# Design review: a minibinder against a bacterial LTD domain-containing protein

The binder covered a target surface made largely of loops, with short helical segments among them. One part, early in the chain, offered a leucine, a proline and several backbone groups for hydrogen bonding. The other, much later in the chain, presented a phenylalanine and a tryptophan among polar neighbours.

The target, a bacterial LTD domain-containing protein: MKSLKVTQGKPNPTGKDRLGSATPNSQLVGEWMDIKNSGTEDYLMAGIALQHVAYTAGYPNGIWTNVLNFTEGTLEVGKVVRIHSGSKPDFLSWEDQSGADFHVYTNGDYVWNNDKSDRPRIVSGGSDSVIDETMYDAYPPEGEILKRIGNKLE

The starting design, an 88-residue minibinder: MTIKEFAERLNEATLEELNEFAETLNAEELKEFHDALIDAMNDRFDEMEEEGASDEEAKAAVERWDAQFSVLNPVFVRKKAEEEARNQ

In silico complex, binder last:
């Protein structure tokens, strides 16, 4: 059985902020979502993507947007990959390191909505197949790791 | 010196002073210190925004803060690992 799940995430890291167009990478990497191989066989990740719902002037009701597209690698049974905003730092804090086996980085700005709900989802073939989808409510608590309970992160 | 007292002087502290202070803390205190540094950074960001900081000033501030976390984080990780080993 092949199974990937969004199991937890930290969409509102402590002190999530910017200074003009400058944002400390140490804060960016505190924003993340986890994908776990919850199946019974290894998962080839090429062609798998994590998405969320972005709200822009042209899409006030939201548009599915890629957070990270996997081009290679294998996620072994029971293993967790953490997808961080920002770029790879020399060292993650304990809280941002703990609980994941692998760490990957978008090399981009903040992603996850805070003043609106969001819907992390795992897709293959672009958006042809939805493997897993969850959601969290607007105003996730600052610094809190949200856990998967049913179809919701909370 | 307390965590709050050090954080209030963070903009004046060298990376060596930061490392030395971090080494005096246990894992629970390092969590508190990490959060205090973030609060100090955000206070400084608010001040710089009100002062109309240039892009160059913003970039320099961001690089300084990232350097500070590059010093703190390995101490935090090491002391958490030591704590977990003791609790097995």
């Amino acid at each position: 059985m092949k199974s990937l799940k969004v199991t937890q995430g930290k969409p509102n890291p402590t002190g999530k902020d910017r200074l003009g167009s400058a944002t400390p990478n140490s804060q960016l990497v505190g924003e993340w979502m986890d994908i776990k191989n919850s199946g019974t066989e290894d998962y080839l990740m090429a062609g798998i993507a994590l998405q969320h719902v972005a709200y822009t002037a042209g899409y006030p009701n939201g548009i599915w947007t890629n957070v990270l597209n996997f081009t290679e690698g294998t996620l072994e049974v029971g293993k967790v990959v953490r997808i961080h905003s920002g770029s790879k730092p020399d060292f993650l804090s304990w809280e941002d390191q703990s609980g994941a086996d692998f760490h990957v980085y978008t090399n981009g700005d903040y992603v996850w909505n805070n003043d609106k709900s969001d819907r992390p989802r795992i897709v293959s073939g672009g958006s042809d197949s939805v493997i897993d989808e969850t959601m969290y409510d607007a105003y996730p608590p600052e610094g809190e790791i949200l856990k998967r309970i049913g179809n919701k992160l909370e | 010196m307390t965590i709050k007292e050090f954080a209030e002087r963070l903009n004046e502290a060298t990376l060596e002073e930061l490392n030395e202070f971090a080494e005096t803390l246990n894992a629970e205190e390092l969590k508190e210190f990490h959060d205090a540094l973030i609060d100090a950074m955000n206070d400084r960001f608010d001040e710089m925004e009100e002062e109309g900081a240039s892009d160059e000033e913003a970039k320099a501030a961001v690089e300084r803060w990232d350097a500070q976390f590059s010093v703190l984080n390995p101490v935090f990780v090491r002391k958490k690992a030591e704590e977990e080993a003791r609790n097995q």

The binder met this surface with its third and fourth helices. All structures and outcomes here were computed, and none was measured. Each variant made one substitution in the working design, the best binder up to that point, and was judged against it.

## Asp66→Phe

With Asp66→Phe, the binder was predicted to bind far worse. On helix 4, Asp66 had rested against target Pro24 and Asn25, hydrogen-bonding to the backbone of Asn25 and Ser26 and to the Ser26 side chain. The variant could not be placed reliably on the target. A phenyl ring cannot make those bonds and needs more room, either of which could explain the loss. Asp66 stayed.

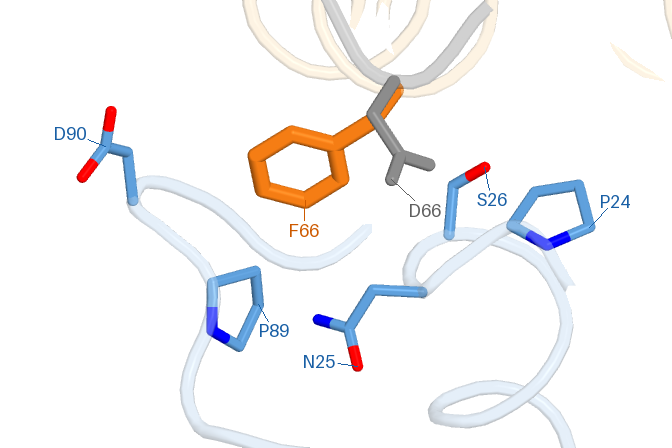
Asp66→Phe laid onto the earlier design's pose, with the old side chain gray, the new one orange, and target Pro24, Asn25, Ser26, Pro89 and Asp90 blue. Only one of the repeated predictions is pictured each time, with dashes for its possible hydrogen bonds; the text follows the consensus of the predictions, so the two can differ.

## Glu49→Leu

In the working design, Glu49→Leu seemed highly unfavorable to predicted binding. Glu49, on helix 3, had lain against target Leu19. Another leucine might look a natural partner, but no dependable binding arrangement emerged, and the old contact alone did not explain why. The substitution was dropped.

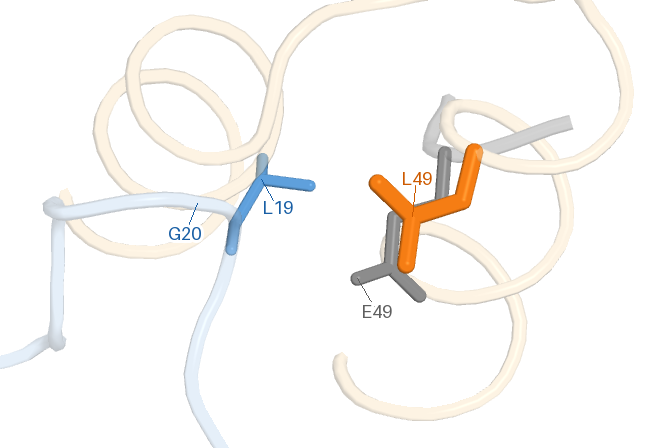
Glu49→Leu overlaid on the earlier design's pose, beside target Leu19 and Gly20.

## Glu49→Thr

Glu49→Thr probably impaired binding severely, according to the prediction. Where glutamate had reached target Leu19, the shorter threonine left the binder's placement uncertain. Since greasy and polar replacements both fared badly, glutamate's charge or reach may have mattered. Glu49 remained.

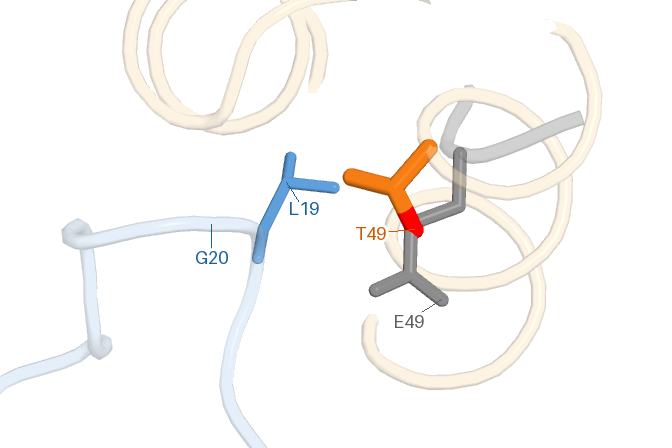
Glu49→Thr overlaid on the earlier design's pose, beside target Leu19 and Gly20.

## Phe45→Ile

For Phe45→Ile, predicted binding was about steady. The helix 3 ring had touched target Leu19 and Pro24; isoleucine kept Leu19 and exchanged Pro24 for Asp17. Binder Trp65 also reached target Leu19, while binder Asp35 and Glu49 approached the like charges of target Glu95 and Asp17, respectively. A smaller hydrophobic side chain apparently sufficed, but brought no advantage, so Phe45 was retained.

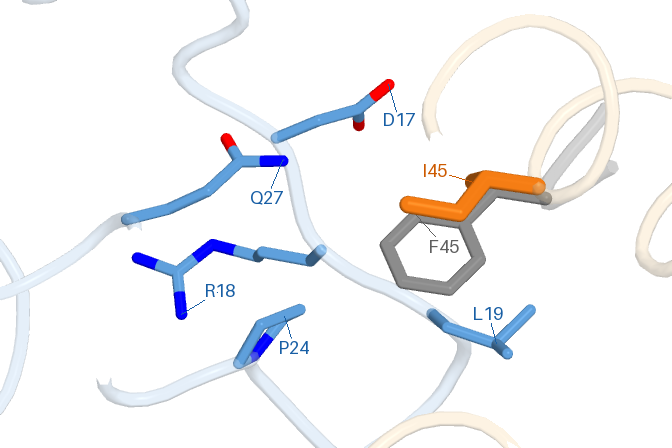
Phe45→Ile with target Asp17, Arg18, Leu19, Pro24 and Gln27.

## Lys80→Arg

What Lys80→Arg produced was essentially unaltered predicted binding. Both side chains lay against target Trp94 from helix 4. Each is long and positively charged, which suits an aromatic neighbour and plausibly made them interchangeable. Lys80 was kept.

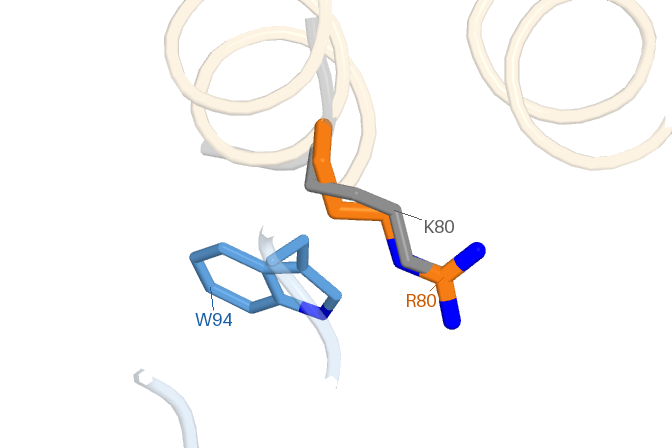
Lys80→Arg beside target Trp94.

## Ala58→Ile

With Ala58→Ile, the binder was expected to bind about equally well. Alanine on helix 4 had sat against target Leu19, whereas isoleucine only grazed target Ala22. Binder Asn42 and Met48 lost their contacts with target Gly15 and Leu19, but binder Asp46 moved clear of the like-charged target Asp17. These changes may have offset one another, and the substitution was not adopted.

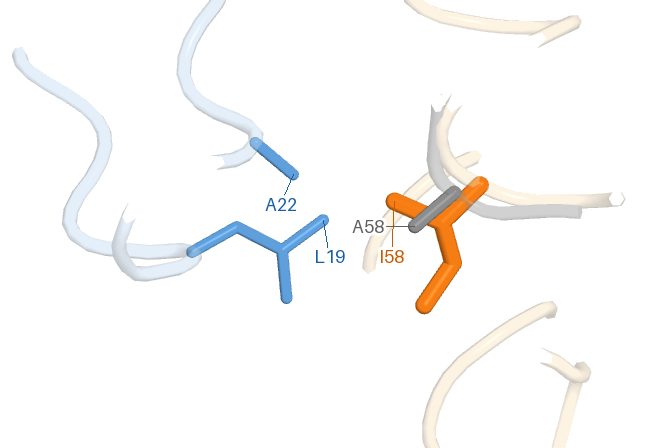
Ala58→Ile with target Leu19 and Ala22.

## Phe45→Trp

Phe45→Trp appeared unfavorable to modelled binding. The larger ring held on to target Leu19 but touched Ala22 in place of Pro24, and binder Asn42 lost target Gly15. The added bulk may have fitted poorly in this version of the interface. Phe45 stayed.

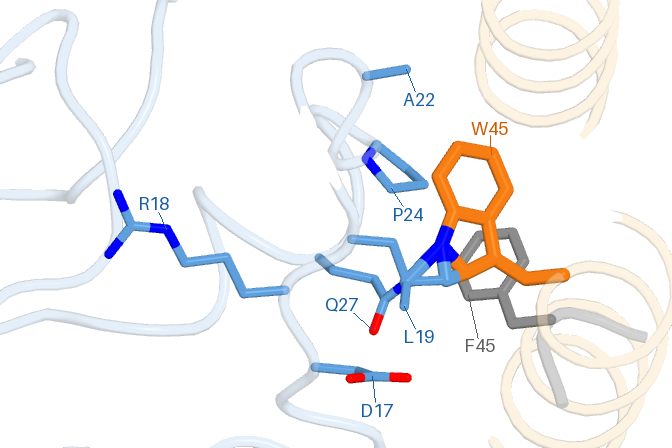
Phe45→Trp with target Asp17, Arg18, Leu19, Ala22, Pro24 and Gln27.

## Phe76→Val

Phe76→Val probably made little difference to computed binding. Phenylalanine on helix 4 had leaned on target Trp94, which valine scarcely reached. Binder Lys31 also lost its packing and salt bridge with target Glu95, and binder Asn42 left target Gly15. Those contacts therefore looked dispensable here. The working design was unchanged.

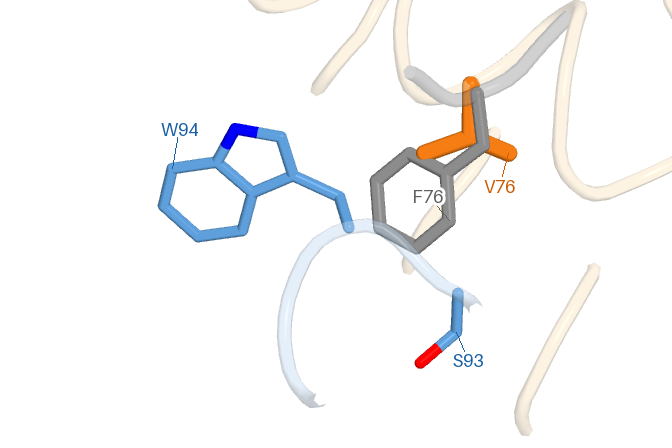
Phe76→Val with target Ser93 and Trp94.

## Asn42→Asp

For Asn42→Asp, predicted binding was higher. Asparagine on helix 3 had touched target Gly15; aspartate instead sat near target Asp17 and Glu142, both negative like itself. Binder Asp46 was no longer close to target Asp17, perhaps easing some repulsion, but the contacts did not readily explain the gain. Asp42 was carried forward.

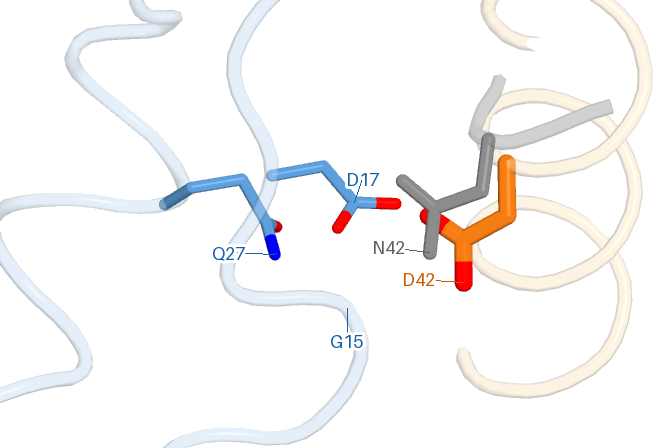
Asn42→Asp with target Gly15, Asp17 and Gln27.

## Ala58→Ser

What Ala58→Ser produced was tighter predicted binding. Serine kept alanine's contact with target Leu19, and the differences lay elsewhere. Binder Asp42 settled against target Gly15 and Lys16, hydrogen-bonded to the Lys16 backbone and drew away from Asp17, while binder Phe45 lost target Pro24. The small side chain may have helped indirectly, by altering how the target loop sat against the helices. Ser58 joined the working design.

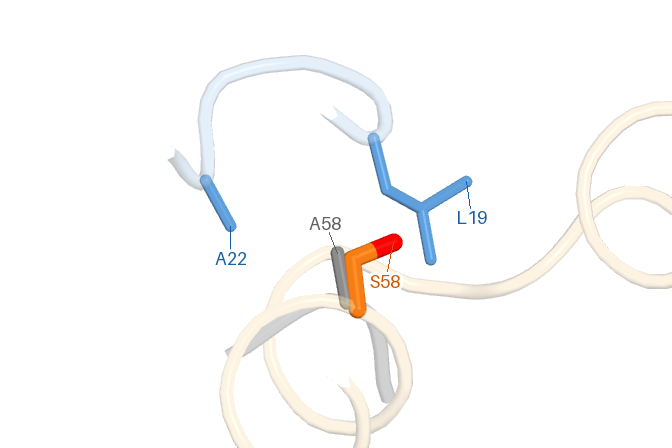
Ala58→Ser with target Leu19 and Ala22.

## Ser58→Leu

Once Ser58→Leu was made, the binder was predicted to bind far worse. Leucine gave up serine's contact with target Leu19 and found no consistent partner. Binder Asp42 lost target Gly15 and its bond to the Lys16 backbone, and binder Lys31 stopped packing against target Glu95. New contacts, from binder Asp35 to target Thr14 and binder Ile38 to target Gln27, did not compensate. Leucine seemingly disturbed the fit of the loop, and Ser58 remained.

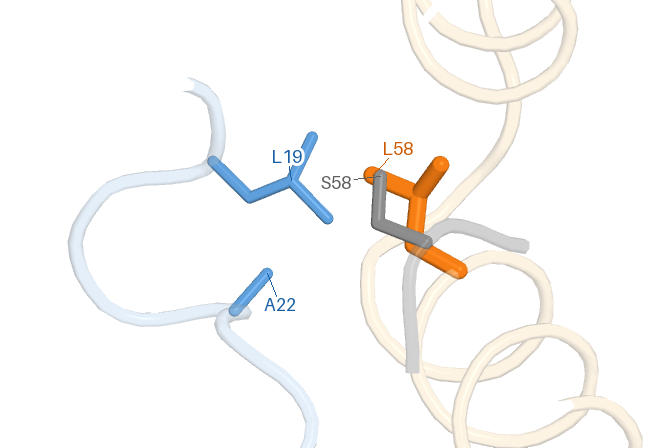
Ser58→Leu with target Leu19 and Ala22.

## Asp42→Leu

Placed in the working design, Asp42→Leu seemed unfavorable to predicted binding. Leucine touched target Gly15 and Asp17 but could not reproduce aspartate's hydrogen bond to the Lys16 backbone. Binder Asp46 lost its salt bridge to that lysine, and binder Phe45 traded the lysine for target Pro24. A looser hold on Lys16 was the likely cost. Asp42 was kept.

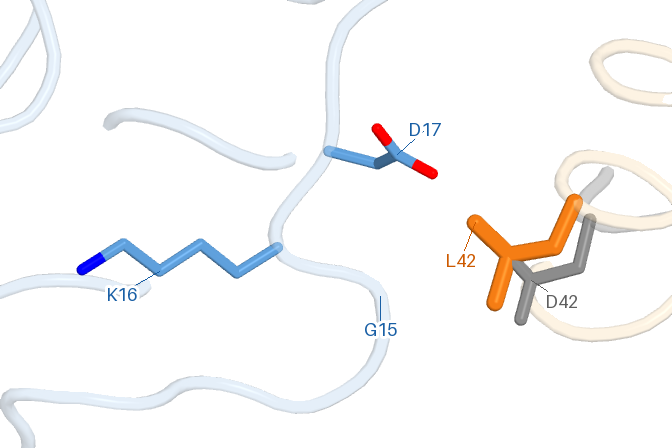
Asp42→Leu with target Gly15, Lys16 and Asp17.

## Ser58→Trp

Ser58→Trp probably weakened binding greatly, as modelled. Tryptophan left target Leu19 for Gly20 and Ser21, hydrogen-bonding to the latter. Binder Phe45 regained target Pro24, but both it and binder Asp42 lost target Lys16. As with leucine at 58, the Asp42 bond to the target backbone vanished, suggesting that a new local contact could not repay disruption further along the loop. Ser58 stayed.

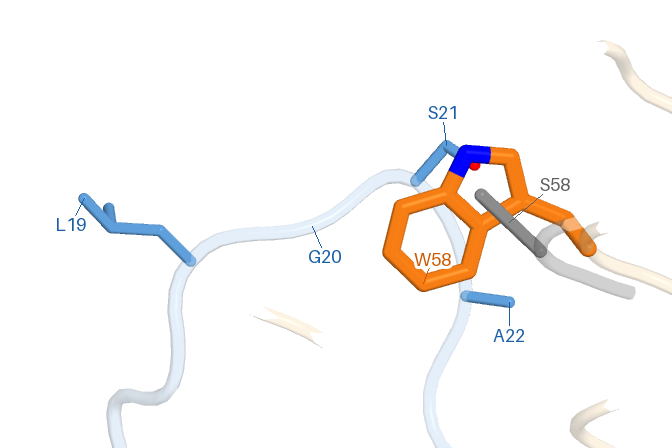
Ser58→Trp with target Leu19, Gly20, Ser21 and Ala22.

## Asp55→Glu

For Asp55→Glu, computed binding held roughly level. Either acid at this helix 4 position merely brushed target Ser21, so extra length with the same charge presumably had little to act on. Asp55 was retained.

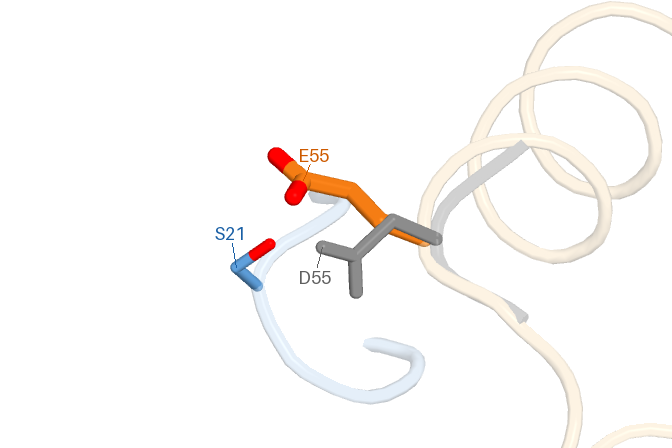
Asp55→Glu beside target Ser21.

## Phe69→Met

What Phe69→Met brought was tighter modelled binding. Both residues rested on target Ser26 from helix 4. Elsewhere, binder Met41 gained target Gly15 and binder Phe45 lost target Arg18. Flexible methionine may have conformed to the surface better than a rigid ring, though the contacts left the cause open. Met69 was carried forward.

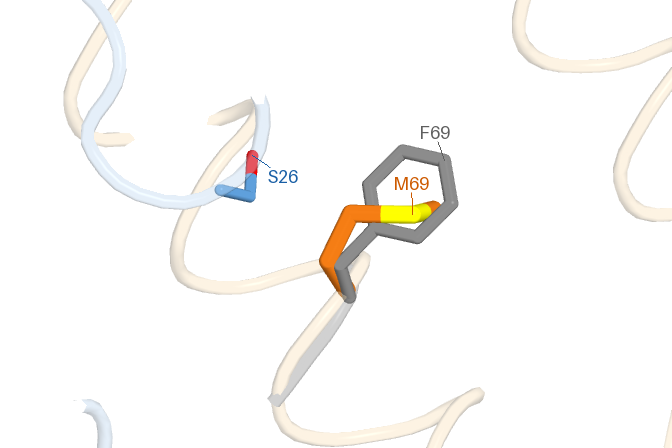
Phe69→Met beside target Ser26.

## Lys31→His

With Lys31→His, the binder was predicted to bind about as well as before. Lysine on helix 3 had packed against target Glu95 and formed a salt bridge with it; histidine lay against target Trp94 instead. The ring contact may have replaced the charge pair, or neither contributed much. Lys31 remained.

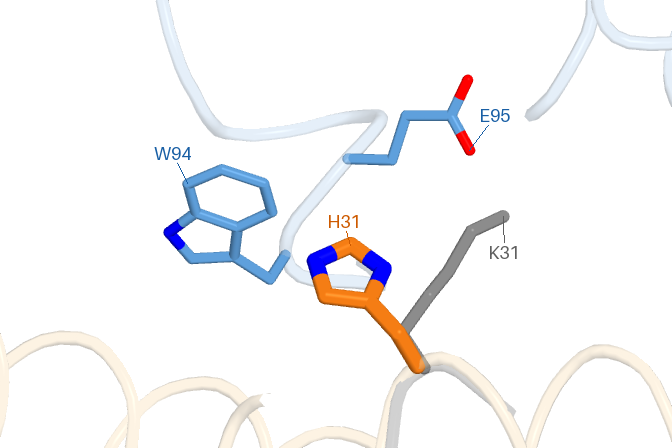
Lys31→His with target Trp94 and Glu95.

## Phe45→Trp alongside Asp42, Ser58 and Met69

In this working design, Phe45→Trp seemed inconsequential for predicted binding. Tryptophan kept phenylalanine's contacts with target Lys16 and Leu19 and added Arg18 and Pro24, while binder Trp65 lost that proline. The same substitution had been harmful earlier, so tolerance for the larger ring apparently depended on the surrounding interface. Phe45 was kept.

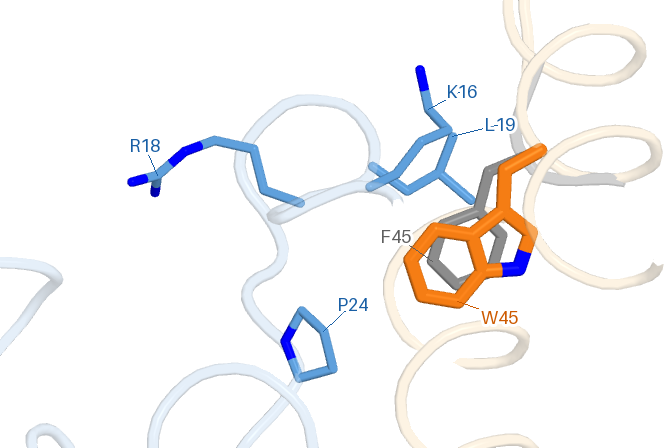
Phe45→Trp with target Lys16, Arg18, Leu19 and Pro24.

## The design with Asn42→Asp, Ala58→Ser and Phe69→Met

The best design overall was predicted to bind far better than the start, with a confidently modelled interface.

Its sequence: MTIKEFAERLNEATLEELNEFAETLNAEELKEFHDALIDAMDDRFDEMEEEGASDEESKAAVERWDAQMSVLNPVFVRKKAEEEARNQ

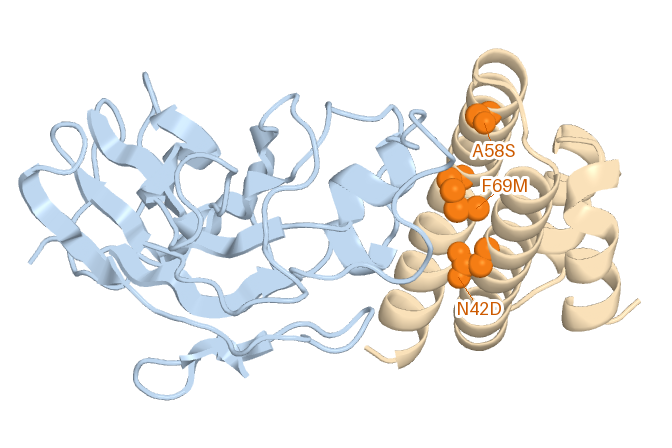
The whole final complex, with the target pale blue, the binder pale orange, and the side chains that differ from the start as orange spheres.

## What this target wanted from a binder

The predictions favored acidic side chains at binder positions 42, 49 and 66. In the final model, Asp66 hydrogen-bonded to target Asn25 and Ser26, and Asp42 to the backbone of target Lys16. Binder Glu49 and Asp46 formed salt bridges with that lysine, though position 46 was never varied. Phenylalanine at 66 and leucine or threonine at 49 were very costly, and leucine at 42 less so.

Around target Leu19, the predictions favored serine at binder position 58. Leucine and tryptophan there were substitutions to avoid, although isoleucine had matched alanine earlier, so size alone was not the rule. Hydrophobic phenylalanine or isoleucine served at 45, where tryptophan was neutral at best. Against target Ser26, methionine was preferred to phenylalanine at 69.

The patch from target Phe91 to Glu95 was more forgiving where tested, accepting single substitutions at binder positions 31, 76 and 80 without predicted gain or loss, as did the peripheral position 55 elsewhere. Binder Asn73, bonded to the backbone of target Phe91, and binder Val62, lying across target Ala22 to Pro24, made the same contacts in the first and final models, but their importance went untested.